Client: The target is a bacterial DUF433 domain-containing protein: MDEQELIERYIDLETDRYPGGRADARLREYGVPVWALIGQLRALDGNVDELARDYELPREAVEAALGYYRCNKEYIDARLLLNSA

The starting nanobody, numbered sequentially along its chain, is: QVQLQESGGGLVQAGGSLRLTCALSERVSERSSLGWFRQPPGKEREFVASLLVATGYTHYTDSVKGRFTISRDNAENTLYLQMNSLKTEDTAVYYCAASERYARGNIERYDYWGQGTQVTVSS

In silico complex, binder last:
């Protein structure tokens, strides 16, 4: 599936409602922020299957979050750094 | 193996505030979850709040949202629960807990537990 199609299907792109905008985008229906998934994926040494199982998410939802991250890397990285500070 | 010790419980008036502290005997890994649970009188232990170590991402049971805040001090290896606007139904023994994996509210994933601290909210 096209990366943009996954993003549009699984990511809530109406981010104007969030204080952090693009940095605070979430999965549709599940409500999990993309930054939370990316941060946990790093703790799992990149194990996408384990992440999907832990969060009880479809594999495609996790792939959509990864695609969104690739397109918005600077925003997501900054959001994670603020949590670490 | 990590040991956990709660403190800060006590008697407080409804509407008041209390801060619980959980001392951890050693650092937990980045994949770990930390949590607070409580056991009201005559009821089963129930989820209150959790924090994922890698990200700081928090989750709360609905009845405490906006009133309770889970946080940690990584340098002092300490977990906190700030409880504001306390209600009599918050009366319980409060437990801190740790999991070596993603756990959030899933009590079965928490392997390490404190002894508990009593919180009593009077009207």
């Amino acid at each position: 599936m096209d990366e943009q199609e996954l993003i549009e299907r699984y990511i809530d792109l109406e981010t104007d409602r969030y204080p952090g905008g693009r940095a605070d985008a979430r999965l549709r229906e599940y409500g999990v922020p993309v930054w939370a998934l990316i941060g946990q994926l790093r703790a799992l040494d990149g194990n996408v299957d384990e992440l999907a199982r832990d969060y009880e998410l479809p594999r495609e939802a996790v792939e959509a979050a990864l695609g969104y991250y690739r397109c918005n890397k600077e925003y997501i990285d900054a959001r994670l750094l603020l949590n670490s500070a | 193996q990590v040991q956990l010790q709660e403190s800060g419980g006590g008697l407080v008036q409804a509407g008041g505030s209390l801060r619980l502290t959980c001392a951890l005997s050693e650092r937990v890994s980045e994949r770990s979850s930390l949590g607070w649970f409580r056991q009201p009188p005559g009821k089963e232990r129930e989820f209150v709040a959790s924090l994922l170590v890698a990200t700081g991402y928090t989750h709360y049971t609905d009845s405490v949202k906006g009133r309770f805040t889970i946080s940690r001090d990584n340098a002092e290896n300490t977990l906190y629960l700030q409880m504001n606007s306390l209600k009599t139904e918050d009366t319980a023994v409060y437990y801190c807990a740790a999991s070596e994996r993603y756990a959030r509210g899933n009590i079965e994933r928490y392997d390490y537990w404190g002894q508990g601290t009593q919180v009593t909210v009077s009207s």

Consultant: Every structure and outcome here is a computed prediction, not a laboratory measurement.

Client: Does binding go down after R31H+Y57L?

Consultant: Yes, it is predicted to drop sharply. In the starting binder, Arg31 of CDR1 lies against the target's Leu44 and forms a salt bridge with its Glu50, while Tyr57 of CDR2 covers the target's Pro33, Trp35 and Ala36. The variant has no reliable pose. Shortening a charged side chain and removing an aromatic ring could each contribute.

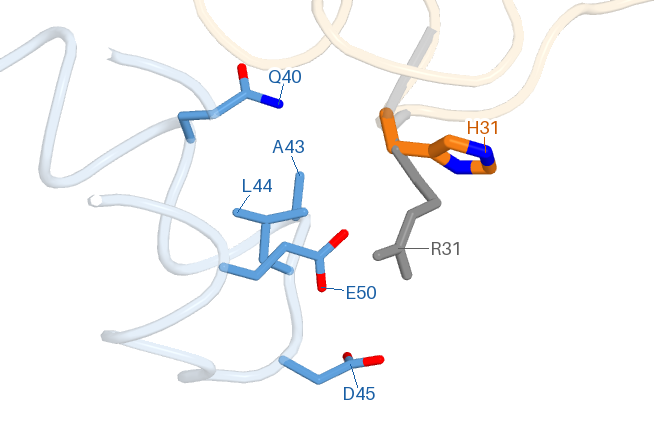
R31H overlaid on the earlier pose near the target's Leu44 and Glu50, with the old side chain gray, the new orange and target residues blue. Each close-up shows one of several predicted models, with close polar atoms joined by dashes; the text counts only contacts that most of the models share.

Client: Is A54V+R109H an improvement?

Consultant: No, it is a predicted step backward. The binder's Ala54 grazes the target's helix at Gly39, Gln40 and Ala43, and its Arg109 in CDR3 just reaches the target's Asp54. The variant's placement is uncertain; a branched valine may crowd that helix.

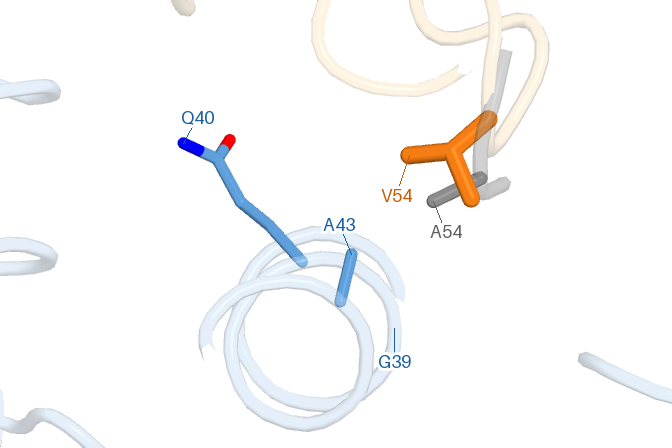
A54V beside the target's Gly39, Gln40 and Ala43.

Client: How does A54V+T55M compare with the best design so far?

Consultant: It falls far short in predicted affinity. The binder's Thr55 nestles against the target's Trp35, Ala36 and Gly39, with a backbone hydrogen bond to Asn83. Enlarging two neighbors may hold CDR2 off this surface, but no dependable pose shows it.

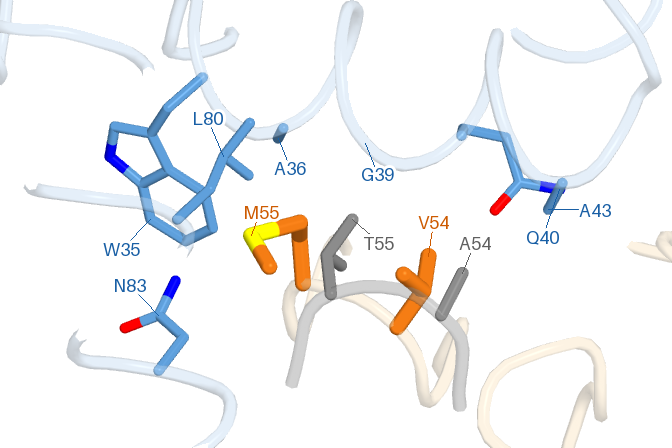
A54V+T55M near the target's Trp35, Gly39 and Asn83.

Client: Summarize the consequence of R31L+Y57F.

Consultant: Greatly reduced predicted binding, with no settled pose. Leucine cannot make the binder's salt bridge at 31, and phenylalanine keeps the ring at 57 but lacks its hydroxyl. I suspect the lost charge, though the effects cannot be separated.

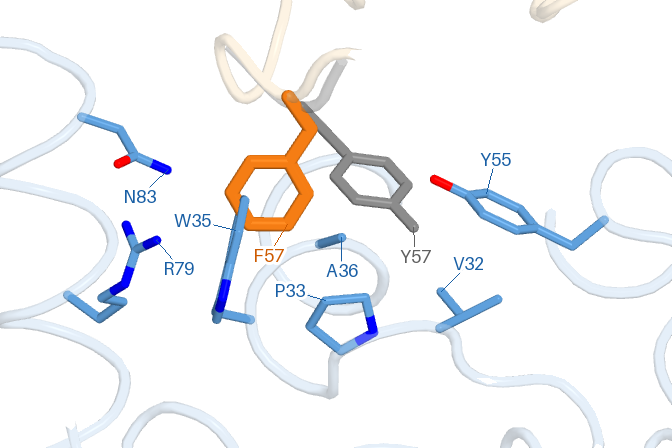
Y57F overlaid on the earlier pose near the target's Pro33, Trp35 and Ala36.

Client: Is L52I+A54I+Y102R likely to gain or lose affinity?

Consultant: It is predicted to lose a great deal. The binder's Leu52 brushes the target's Gln40 and Tyr55, and its Tyr102 rests on the target's Asp54 and Tyr55. The variant cannot be placed reliably. Branching in CDR2 or losing the CDR3 ring might be responsible.

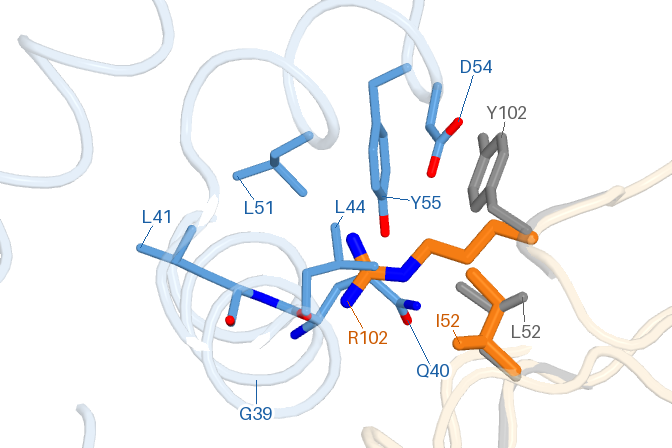
L52I and Y102R overlaid on the earlier pose near the target's Gln40, Asp54 and Tyr55.

Client: Weaker or stronger with R31S+L52V?

Consultant: Weaker, as modelled, and the pose is doubtful. Serine is short and neutral, so it probably cannot replace arginine against the target's Leu44 and Glu50. Valine's share is unknown.

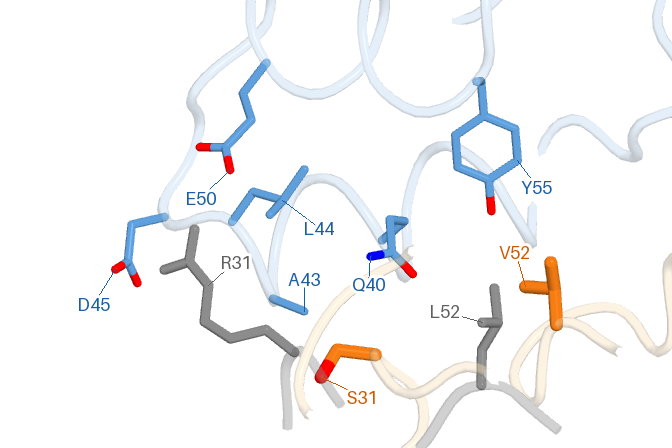
R31S+L52V near the target's Leu44, Glu50 and Tyr55.

Client: Does binding fall after R31Q+Y57R?

Consultant: Yes, steeply in the prediction, which finds no convincing arrangement. Glutamine offers hydrogen bonds but no charge for the target's Glu50, and arginine seems a poor replacement for a ring over its nonpolar Pro33, Trp35 and Ala36.

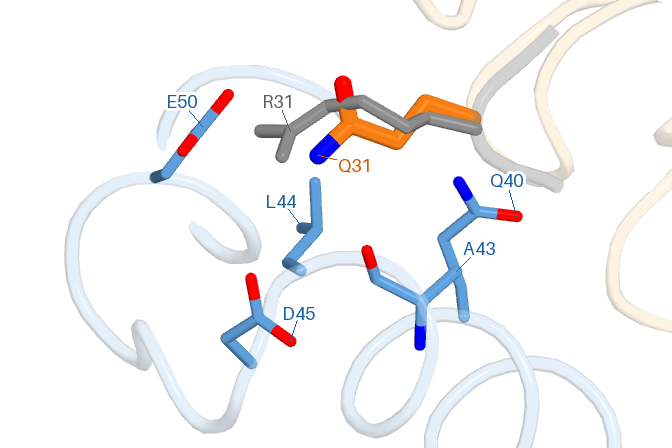
R31Q overlaid on the earlier pose near the target's Leu44, Asp45 and Glu50.

Client: Does L52Y+T55R improve on the best design so far?

Consultant: No, it is a large predicted setback. Both substitutions add bulk where CDR2 meets the target around Gly39 and Gln40. Crowding is plausible, but the pose is too uncertain to confirm it.

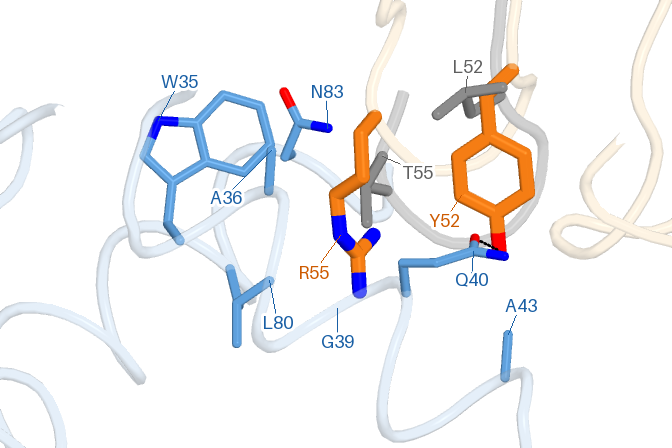
L52Y+T55R near the target's Trp35, Gly39 and Gln40.

Client: How does S32G+L52M compare?

Consultant: It far outperforms the starting design in predicted affinity and becomes the best design so far. The contacts explain little. Binder position 32 has no lasting target contact before or after, and Met52 skims the target's Gln40 and Tyr55 just as leucine does. Elsewhere, the binder's Asn74 gains a hydrogen bond to the backbone of the target's Ser84. Glycine's backbone freedom or methionine's flexibility may let the loops settle better.

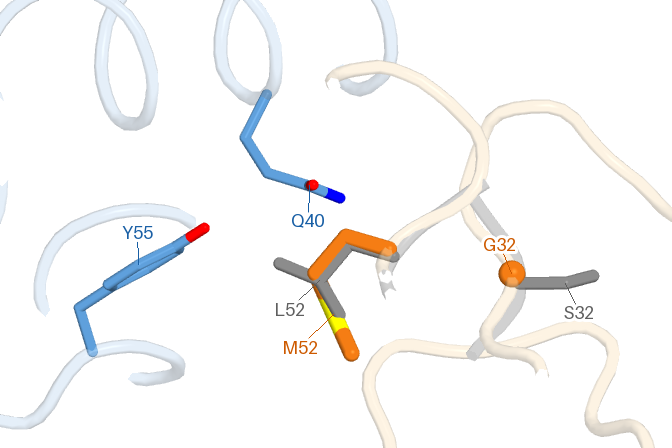
S32G+L52M with the target's Gln40 and Tyr55.

Client: What is the consequence of Y102F+R109K?

Consultant: Enhanced predicted binding, so both carry forward. The binder's Phe102 keeps tyrosine's packing on the target's Asp54 and Tyr55 and adds Gln40, which the binder's Thr55 now contacts too. Lys109 gives up arginine's faint touch on the target's Asp54. Closer packing around Gln40 may help, but neither substitution is tested alone.

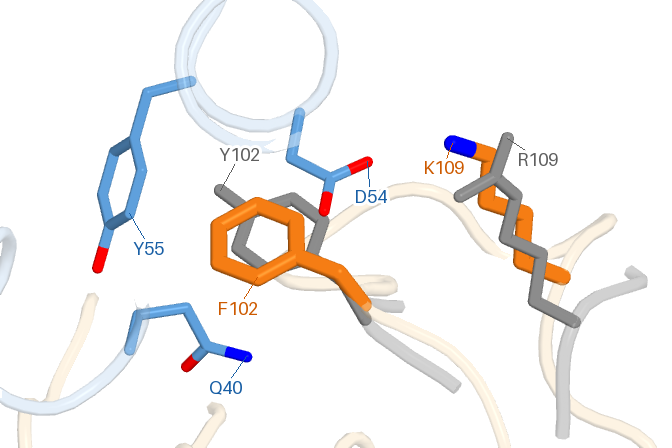
Y102F+R109K with the target's Gln40, Asp54 and Tyr55.

Client: Should R31N+Y57K+R104P gain or lose affinity?

Consultant: A heavy loss is expected, with no trustworthy pose. In the best design so far, the binder's Arg31 pairs with the target's Asp45, hydrogen-bonds to the Ala43 backbone and leans on Leu44. Asparagine likely cannot do all three. Lysine removes the ring at 57, which now also contacts the target's Tyr55, and proline may distort CDR3 where Arg104 grazes that same tyrosine.

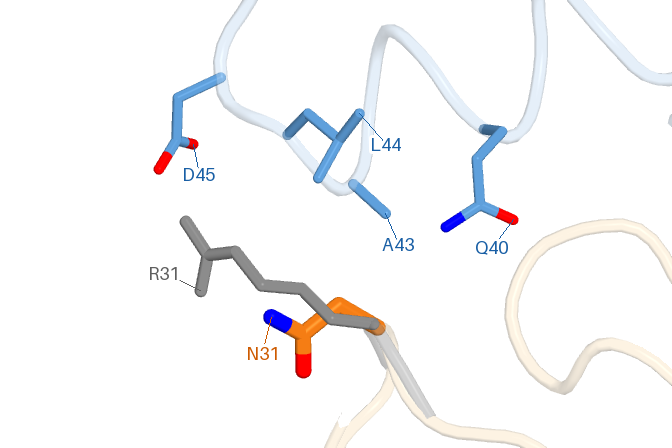
R31N overlaid on the earlier pose near the target's Ala43, Leu44 and Asp45.

Client: Weaker or stronger with T55Y+R104M?

Consultant: Weaker, by prediction. The binder's new tyrosine keeps the backbone bond to the target's Asn83 and still contacts Gly39 and Leu80, but trades Trp35, Ala36 and Gln40 for Arg42 and packing on Asn83. Met104 sits more fully on the target's Tyr55, and the binder's Arg31 gains a backbone bond to Gln40. These gains apparently do not offset threonine's fit or the charge lost at 104.

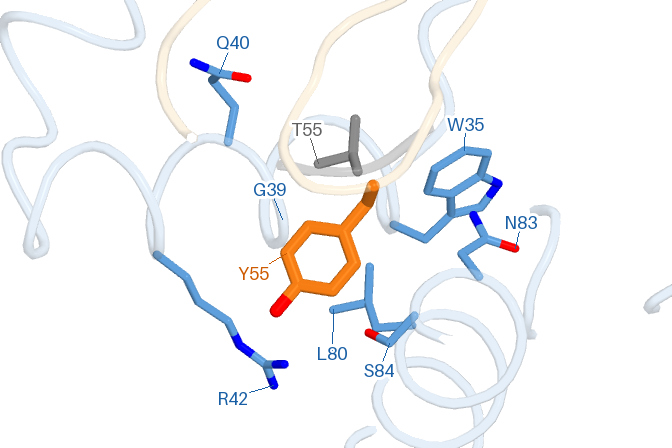
T55Y among the target's Trp35, Gly39, Arg42 and Asn83.

Client: Does binding decline after R31T+F102W?

Consultant: Yes, the predicted decline is large, and the pose becomes unreliable. Threonine cannot form a salt bridge with the target's Asp45, and tryptophan may be too large for phenylalanine's place against the target's Gln40, Asp54 and Tyr55.

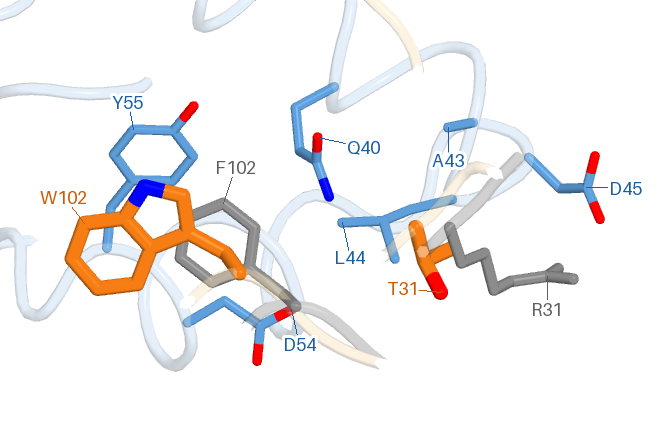
R31T+F102W near the target's Asp45, Asp54 and Tyr55.

Client: Is E30R+T55M+R104K an improvement?

Consultant: No, it is predicted to be much worse. The binder's Arg30 rests on the target's Ala43, where glutamate only brushes Gln40 and Ala43. Met55 retains all of threonine's contacts, and Lys104 loses a light touch on the target's Tyr55. Such small changes do not explain the drop.

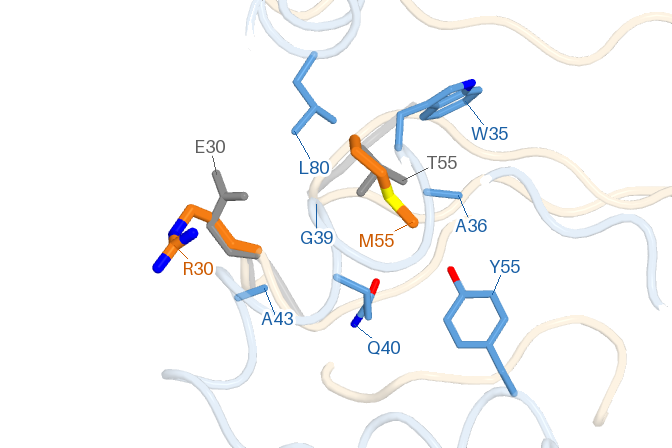
E30R+T55M near the target's Trp35, Gln40 and Ala43.

Client: How does E30P+F102R compare with the best design so far?

Consultant: Its predicted affinity falls well short. The binder's Pro30 keeps glutamate's marginal contacts. Arg102 still lies on the target's Asp54 and Tyr55 and adds a hydrogen bond to the Asp54 backbone, but leaves Gln40. The binder's Arg31 also loses its bond to the target's Ala43, and its Tyr57 loses the target's Tyr55. Removing the ring or stiffening CDR1 may unsettle these neighbors.

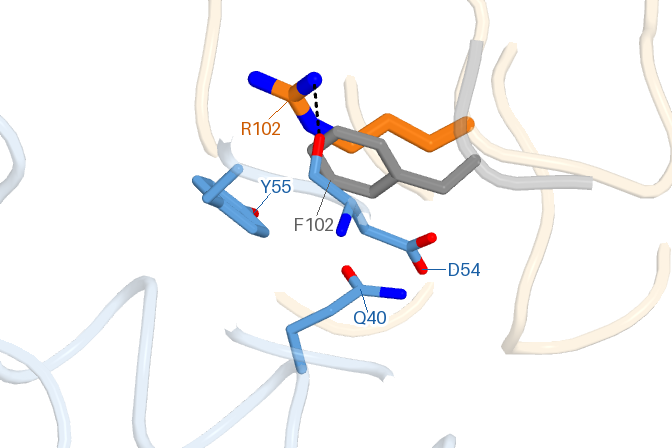
F102R beside the target's Gln40, Asp54 and Tyr55.

Client: Summarize the effect of E30R+M52A+F102Y.

Consultant: Enhanced predicted binding, and all three are kept. The binder's Arg30 only grazes the target's Ala43, Ala52 keeps methionine's light contacts, and Tyr102 holds the target's Asp54 and Tyr55 but releases Gln40. The binder's Thr55 loses the target's Ala36, Gln40 and Leu80. In exchange, its Arg31 gains a backbone bond to Gln40, and its Arg101 packs against the target's Asp54 and forms a salt bridge with Glu50. Better charge pairing may outweigh the lost packing, though no single substitution can be credited.

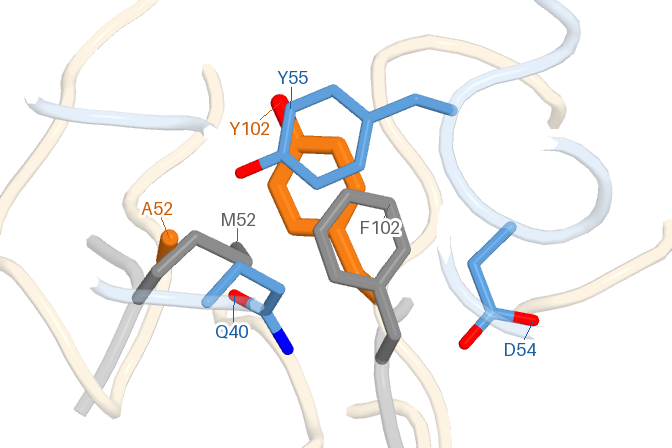
M52A and F102Y near the target's Gln40, Asp54 and Tyr55.

Client: Which design is best overall?

Consultant: That one, predicted to bind far better than the start, with a confidently modelled interface. It carries E30R+S32G+L52A+R109K: QVQLQESGGGLVQAGGSLRLTCALSERVSRRGSLGWFRQPPGKEREFVASLAVATGYTHYTDSVKGRFTISRDNAENTLYLQMNSLKTEDTAVYYCAASERYARGNIEKYDYWGQGTQVTVSS

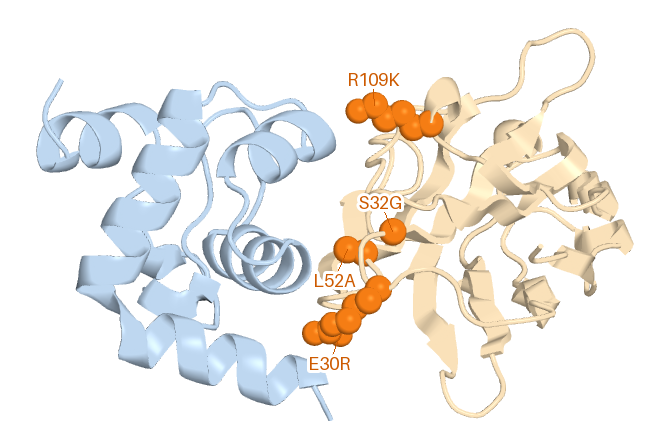
The final complex, with the target pale blue, the binder pale orange and side chains that differ from the start as orange spheres.

Client: What does this target want from a binder?

Consultant: The predictions favor positive side chains facing its acidic residues. The binder's Arg31 pairs with the target's Asp45 while contacting Gln40, Ala43 and Leu44, and its Arg101 pairs with Glu50 and Asp54. The binder's Lys109 and Asn106 engage the target's Glu56, and its Arg104 bonds to the target's Tyr30 backbone.

They also favor two rings on the binder: Tyr57 over the target's Pro33, Trp35, Ala36 and Tyr55, and tyrosine or phenylalanine at 102 on the target's Asp54 and Tyr55. A compact threonine suits binder position 55, against the target's Gly39 and Asn83. Gly32, with methionine or alanine at 52, accompanies the gains despite little direct contact.

They disfavor replacing the binder's Arg31, Tyr57 or Arg104, enlarging Ala54 or Thr55, and putting arginine or tryptophan at 102. Every round combines substitutions, and Tyr57 only ever changes alongside Arg31, so these preferences remain inferences.